# Varying a helical minibinder against a C1q domain

A phenylalanine on a β-strand is the landmark of this site, part of a largely nonpolar surface bordered by histidines and an arginine. It belongs to the target, a C1q domain-containing protein from Caenogastropoda.

Target sequence: MGLCGSLNRPLVKSPSRSRRSDDVDPLTAVVNQLSQEVLQLKTSLAALEASQARLAGSQTMSVSFTVHFSKADVVGLGTDQILVFDVARNNIGNGYNTGTGFFTAPVAGSYVFFLGMQRHGDDESTFIASIVKGTTTIGVAEAGYSPFEHGSMLVTTHLERGDTVCVKASHGTTVYGGMSTVFSGFLLHQN

Starting minibinder, 65 residues: MSKSKKDKKKEKAFKAAEMLLQMGKKMQKGEMTEEEFEKFMKEMNSSDGPPAFFEFALEKLEEIR

Backbone model:
Amino acid sequence: MGLCGSLNRPLVKSPSRSRRSDDVDPLTAVVNQLSQEVLQLKTSLAALEASQARLAGSQTMSVSFTVHFSKADVVGLGTDQILVFDVARNNIGNGYNTGTGFFTAPVAGSYVFFLGMQRHGDDESTFIASIVKGTTTIGVAEAGYSPFEHGSMLVTTHLERGDTVCVKASHGTTVYGGMSTVFSGFLLHQN
Amino acid sequence: MSKSKKDKKKEKAFKAAEMLLQMGKKMQKGEMTEEEFEKFMKEMNSSDGPPAFFEFALEKLEEIR
Repeated sequence: MGLCGSLNRPLVKSPSRSRRSDDVDPLTAVVNQLSQEVLQLKTSLAALEASQARLAGSQTMSVSFTVHFSKADVVGLGTDQILVFDVARNNIGNGYNTGTGFFTAPVAGSYVFFLGMQRHGDDESTFIASIVKGTTTIGVAEAGYSPFEHGSMLVTTHLERGDTVCVKASHGTTVYGGMSTVFSGFLLHQN
Repeated sequence: MSKSKKDKKKEKAFKAAEMLLQMGKKMQKGEMTEEEFEKFMKEMNSSDGPPAFFEFALEKLEEIR
């Protein structure tokens, strides 16, 4: 009968398939499962910590620019002309080209762009400039009718790597140069 | 007309760009939430134009110090 001492002896499973000896008791099975879950959690935590450290390093202002004009007066001479901000106060990540007036996104992500401008006081019309992603206008800044009025636009957009952003004159012929008209942008976060 | 008034207008655009950059840095460092930053940006683009934008930006910078 199965009541032999071999069943009471935890020594060794039967030499056959050891099915009863291979069947861990319910408590041992739970301990093994918890141990494996703890290991998986430790692995996930380490991966998350590594990702967090990498994100913290990349969350410094790795892509940003603040650009303006070297010329103090008249900038932007015709409709749809690209404003070429030829002086970079900063250009971290080298996305802005002061020779062409294009920002080219070095990484994909969410970007913030700011255009601040001051209308030159010698004409009677408003000055309107557009922030353009590729060929699509994503923001419009207007400096009003009074001499020396300010206009600004702040916009966010998603960019893929290699996408371009520029500023185009839409209406009017003059703004103050120097640091009275400023274009700025930065990577808010990747993805 | 005082030159200082023109100089103040020149400073506004540049100062606003610097404030935006600083707020972006604070958001990336976790010192400002993404929701707070998005709310700030929406309010800066309100219909009242640049003077309201500058005053609002200054108030927000003071609040998070």

That phenylalanine, target F114, initially met binder residues A16, A17 and L20 from helix 1 and F53 from helix 3. Helix 2 lay against target V112, L154 and T156. All structures and binding effects described here are computed estimates, and confirming them would take experiments.

## 1. A to Y at position 13

Changing A to Y at position 13, in helix 1, gave a variant predicted to bind better than the start. The alanine had touched only target G116. Tyrosine also reached target F114, M117, H150, S180 and V182, and hydrogen-bonded to H150 and the M117 backbone. Nearby, binder K10 and E11 gained target M179, while binder K6 and K9 lost their contacts.

Glycine has no side chain, so G116 probably leaves a hollow that a ring can fill, with polar partners for the hydroxyl. This variant became the running best.

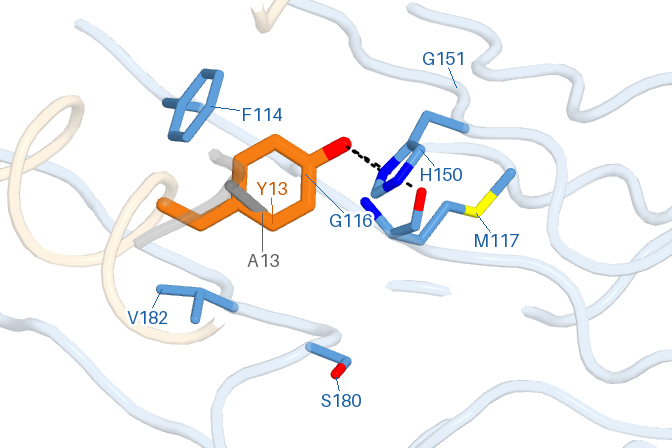
A to Y at position 13, with the old side chain in gray, the new in orange, and target residues including F114, G116, M117 and H150 in blue. Each close-up shows one of several predicted models, with close polar atoms joined by dashes; the discussion ignores those that don't recur across predictions.

## 2. F to D at position 14, M to Q at position 41

Together, F to D at position 14 and M to Q at position 41 were predicted to be very harmful. Binder F14 had rested against target T66, H68, R89, M179 and V182, and binder M41 against target V112 and L154. The variant could not be placed reliably. Making two hydrophobic contacts polar is a likely cause, though neither change can be blamed alone.

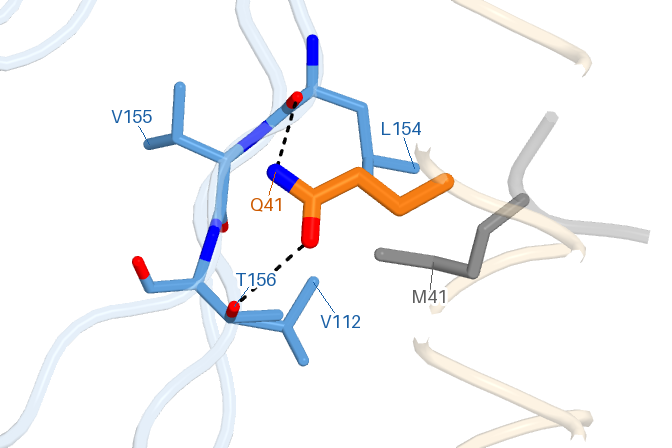
M to Q at position 41, near target V112, L154, V155 and T156.

## 3. F to Y at position 14

With F to Y at position 14, the design was predicted to bind more weakly than the running best. The helix 1 tyrosine gained a hydrogen bond to target R89 but lost H68 and V182, and binder Y13 lost target S180. Accommodating the hydroxyl may have cost more in packing than the new bond returned.

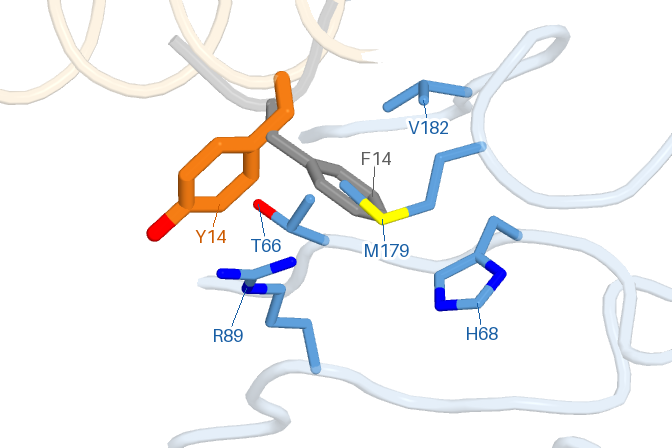
F to Y at position 14, among target T66, H68, R89, M179 and V182.

## 4. G to A at position 24

The change of G to A at position 24 was predicted to be harmful. In helix 1, the glycine had grazed target F186 and L188, whereas alanine grazed only L188. There may be little room for a methyl group here, but such faint contacts do not settle the reason.

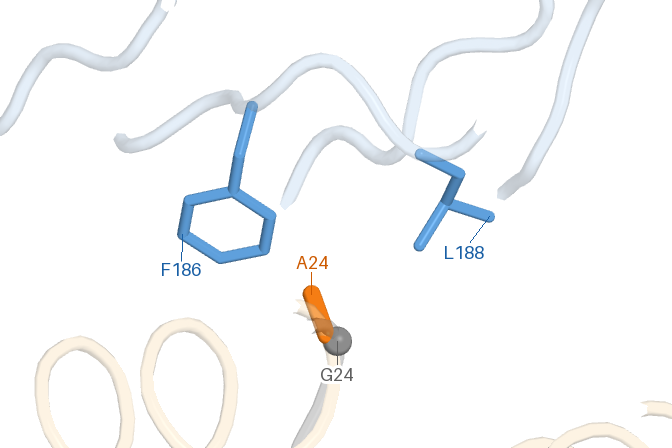
G to A at position 24, beside target F186 and L188.

## 5. K to R at position 6, G to S at position 49

A variant combining K to R at position 6 with G to S at position 49 was predicted to bind more tightly. Neither original residue had a steady partner on the target. The arginine, in helix 1, only brushed target Y176, and the serine, in a loop, made no lasting contact.

Elsewhere, binder M41 gained target T156 and binder N45 gained target M153, while binder M27 and F37 lost target H189 and L188, respectively. These exchanges do not clearly explain the gain. Both changes were carried forward.

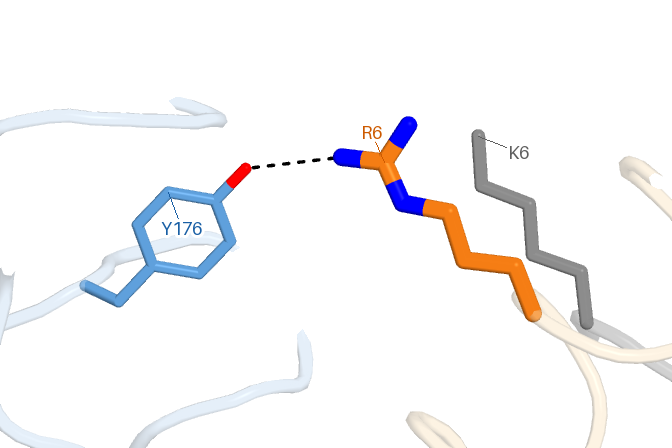
K to R at position 6, with target Y176.

## 6. F to E at position 37

Changing F to E at position 37 produced a design predicted to bind far worse. The helix 2 phenylalanine had leaned on target V112, and with glutamate no dependable binding arrangement emerged. A carboxylate is costly to remove from water, and this nonpolar patch probably offered little in return.

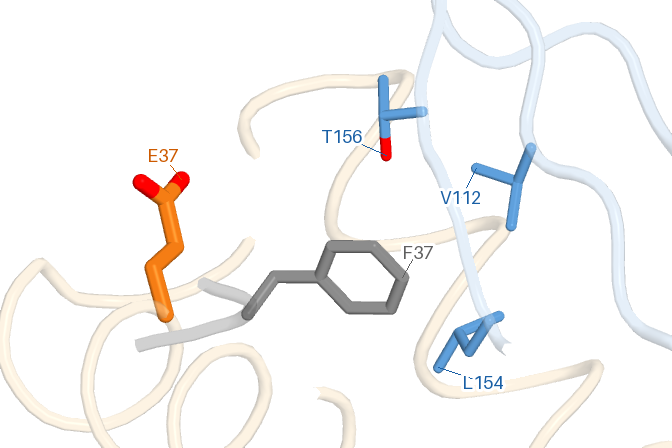
F to E at position 37, overlaid on the earlier design's pose, with target V112, L154 and T156.

## 7. R to W at position 6, G to L at position 24

The pairing of R to W at position 6 and G to L at position 24 was predicted to be strongly harmful. Both helix 1 positions had only skimmed the target, yet the variant's placement became uncertain. Crowding near target F186 and L188 would fit the earlier result for alanine at 24, although the tryptophan may also have contributed.

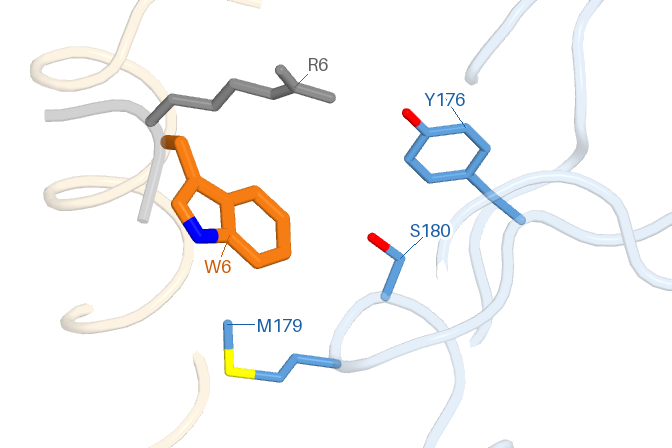
R to W at position 6, overlaid on the earlier design's pose, with target Y176, M179 and S180.

## 8. F to Y at position 14, P to T at position 50

Carrying F to Y at position 14 and P to T at position 50, this variant was predicted to bind much more weakly. Tyrosine again lost target H68 and V182, this time without bonding to R89. In helix 3, threonine gave up the proline's contact with target S152. The drop exceeded that of variant 3, hinting that the proline mattered, but the running best had also changed in between.

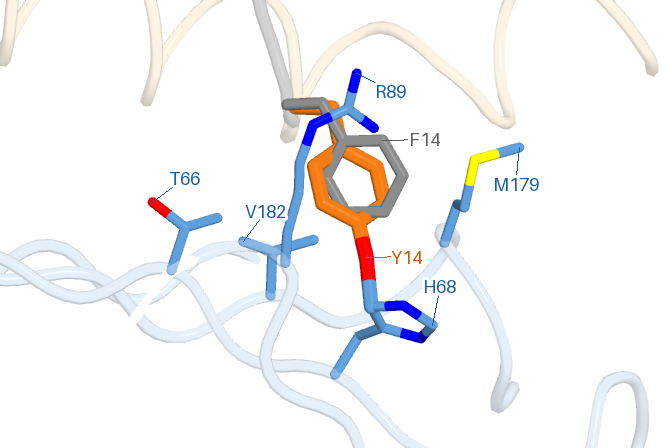
F to Y at position 14, with target T66, H68, R89, M179 and V182.

## 9. E to Q at position 34

The change of E to Q at position 34 was predicted to be harmless, with no clear benefit. The helix 2 glutamate had hydrogen-bonded to target H189, whereas glutamine only lightly touched L188 and H189. That peripheral bond apparently contributed little. The running best kept its glutamate.

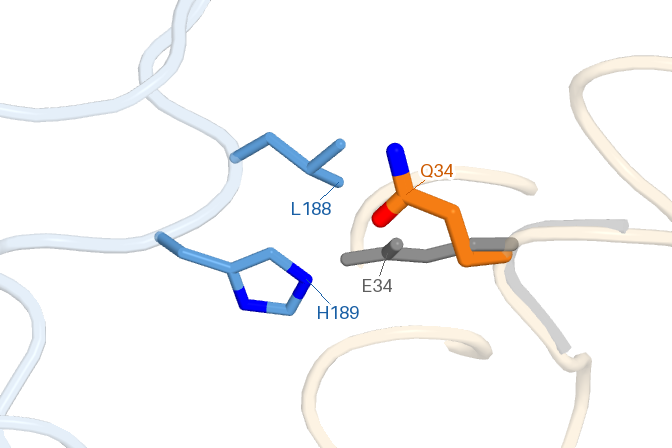
E to Q at position 34, near target L188 and H189.

## 10. M to L at position 44

With M to L at position 44, the design was predicted to bind better. This helix 2 residue kept target F114 and L154 and let go of M153. Binder L21, K25 and Q28 all gained target M61, while binder M41 lost target T156. Leucine is shorter and less flexible than methionine, and may have let the helices settle more snugly. The change joined the running best.

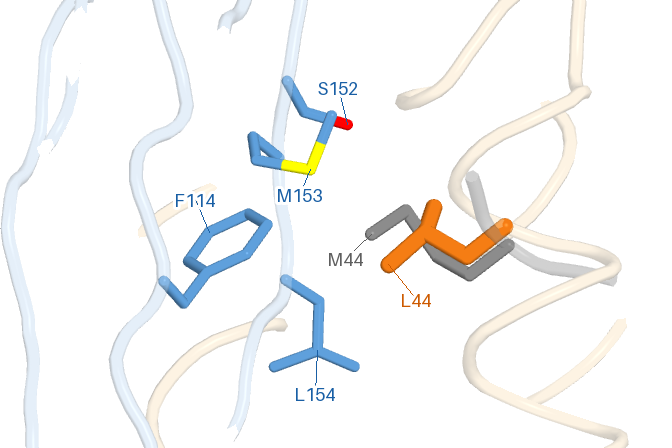
M to L at position 44, with target F114, S152, M153 and L154.

## 11. F to I at position 14

Changing F to I at position 14 was predicted to be very harmful. Isoleucine retained target R89, M179 and V182 but missed H68. Binder Y13, F37 and P50 also lost contacts, and gains elsewhere, including a salt bridge from binder E18 to target R89, did not compensate. The site seems to need the reach and flat shape of a phenyl ring as well as its hydrophobicity.

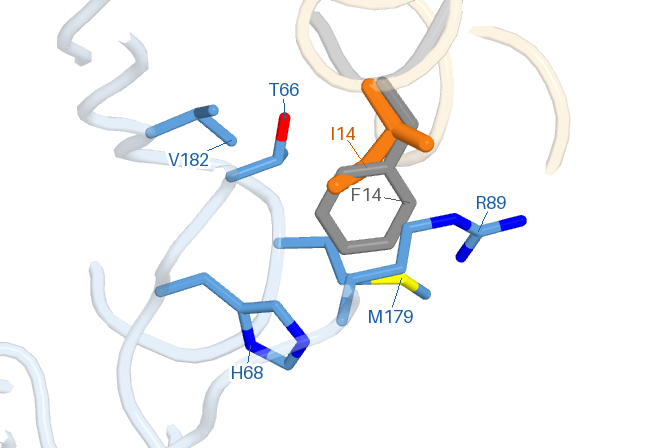
F to I at position 14, among target T66, H68, R89, M179 and V182.

## 12. L to G at position 21, Q to K at position 28

The variant with L to G at position 21 and Q to K at position 28 was predicted to bind far worse. Binder L21 had covered target M61 and F186, while binder Q28 had hydrogen-bonded to the backbone of target L187 and L188. No trustworthy complex resulted. Glycine removes packing and tends to loosen helices, and lysine cannot both donate and accept hydrogen bonds as an amide does, so either could be responsible.

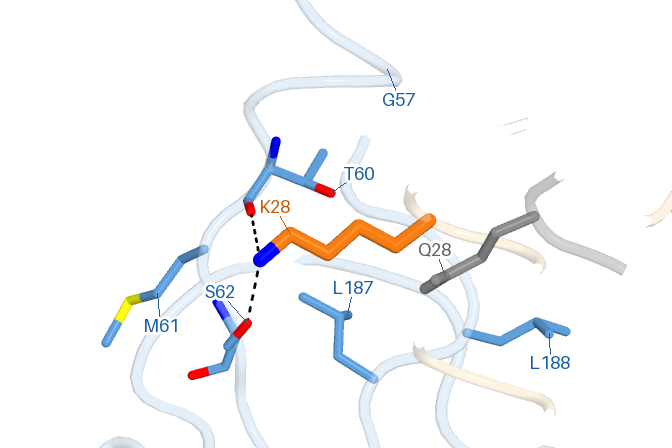
Q to K at position 28, with target residues including M61, L187 and L188.

## 13. F to H at position 40

After F to H at position 40, the design was predicted to bind much more weakly. The helix 2 phenylalanine had touched target L154, and the histidine variant found no well-defined position. A smaller, more polar ring probably suited that leucine poorly, and may also have disturbed the binder's own core.

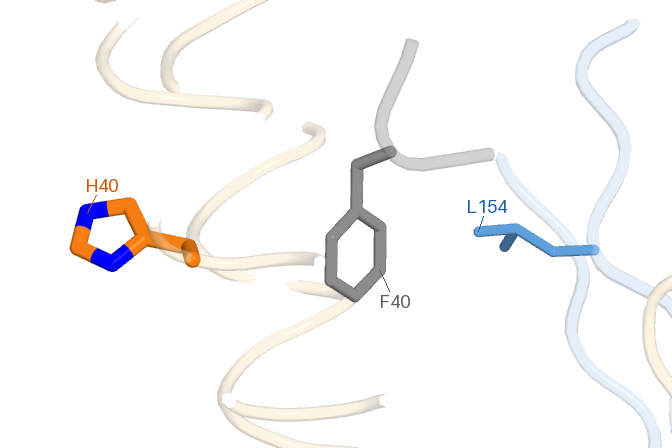
F to H at position 40, overlaid on the earlier design's pose, beside target L154.

## 14. D to V at position 7

The change of D to V at position 7 was predicted to be roughly neutral. Neither residue, early in helix 1, held a steady contact with the target, which probably explains the indifference to charge. The change was not kept.

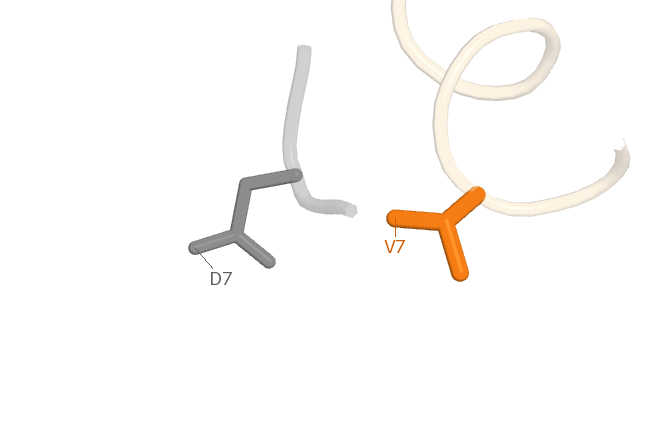
D to V at position 7, with the old binder overlaid on the new pose and no target residue close enough to draw.

## 15. L to I at position 20, L to Q at position 44

In combination, L to I at position 20 and L to Q at position 44 were predicted to be severely harmful. Both leucines had pressed against target F114 and L154, from helices 1 and 2, and the variant had no reliable fit. Glutamine's polarity may have been unwelcome there, or isoleucine's branching near the backbone may have spoiled the packing.

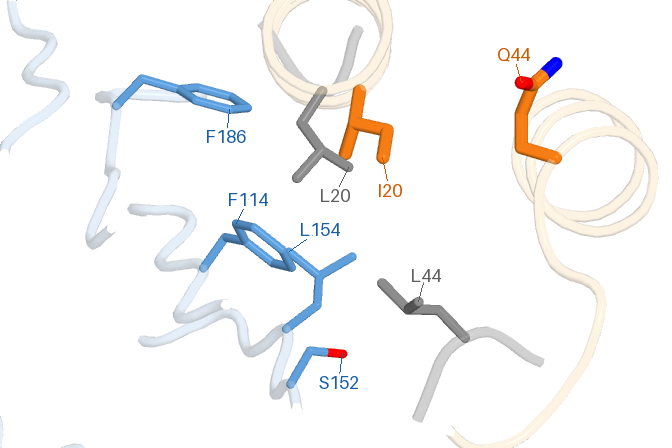
L to I at position 20 and L to Q at position 44, overlaid on the earlier design's pose, with target F114, S152, L154 and F186.

## 16. L to F at position 44

Changing L to F at position 44 gave a variant predicted to bind far worse. The ring still met target F114 and L154, but binder L21 and K25 lost target M61, and binder F37 lost target L154. The extra bulk plausibly propped neighboring parts of the binder away from the surface.

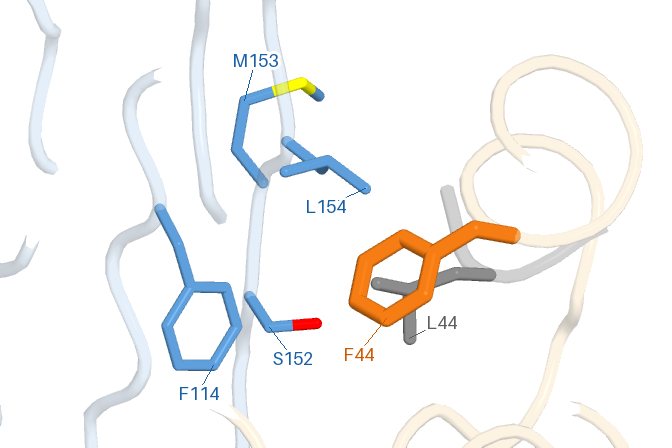
L to F at position 44, with target F114, S152, M153 and L154.

## 17. L to E at position 44

With L to E at position 44, the design was predicted to bind far more weakly. Glutamate held neither target F114 nor L154, and the binder shifted, gaining contacts with target H150 and H189 while helix 1 lost target M61. The cost of burying a charge against nonpolar side chains probably drove the move.

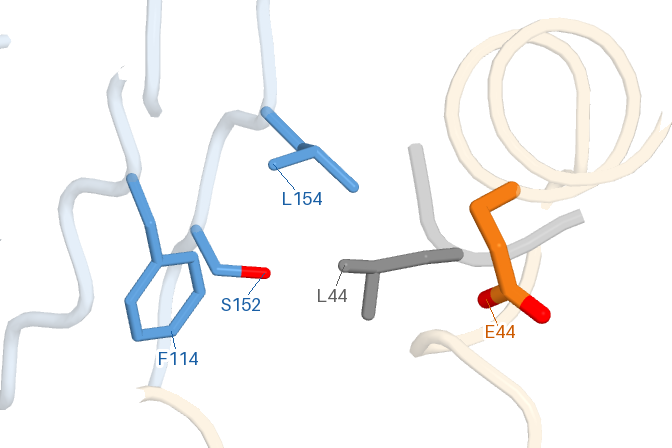
L to E at position 44, near target F114, S152 and L154.

## The final design and what the target wants

Variant 10 was the overall best, and was predicted to bind far better than the start. It carried A to Y at position 13, K to R at position 6, G to S at position 49 and M to L at position 44.

Final sequence: MSKSKRDKKKEKYFKAAEMLLQMGKKMQKGEMTEEEFEKFMKELNSSDSPPAFFEFALEKLEEIR

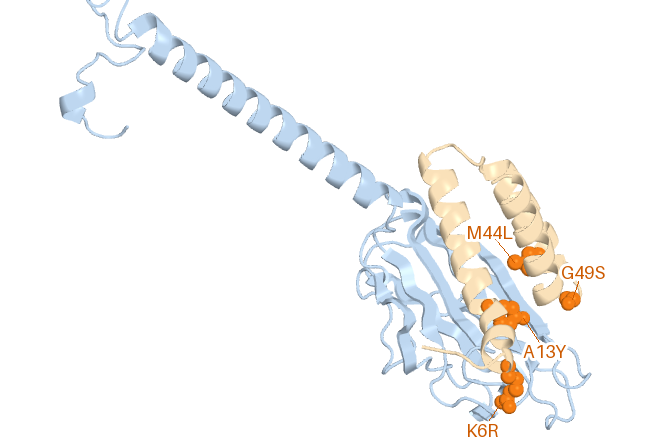
The final complex, with the target in pale blue, the binder in pale orange and side chains that differ from the start as orange spheres.

The predictions favored two adjacent aromatic residues on helix 1: tyrosine at 13, covering target G116 and hydrogen-bonding to H150, and phenylalanine at 14, against target H68, R89, M179 and V182. Over target F114 and L154, they favored a medium-sized hydrophobic residue at 44, where leucine outdid methionine and both phenylalanine and glutamate fared badly. Binder F37 and F40 extended this nonpolar face, and glycine was preferred to alanine at 24. Binder L20, L21, M41, P50 and the backbone-binding Q28 also appeared worth keeping, though each was changed only alongside another residue.

The predictions argued against charged or polar groups on the hydrophobic face, extra bulk at 24 or 44, and trading ring packing for a hydrogen bond at 14. Peripheral positions 7 and 34 tolerated the changes tried, with no predicted gain in binding.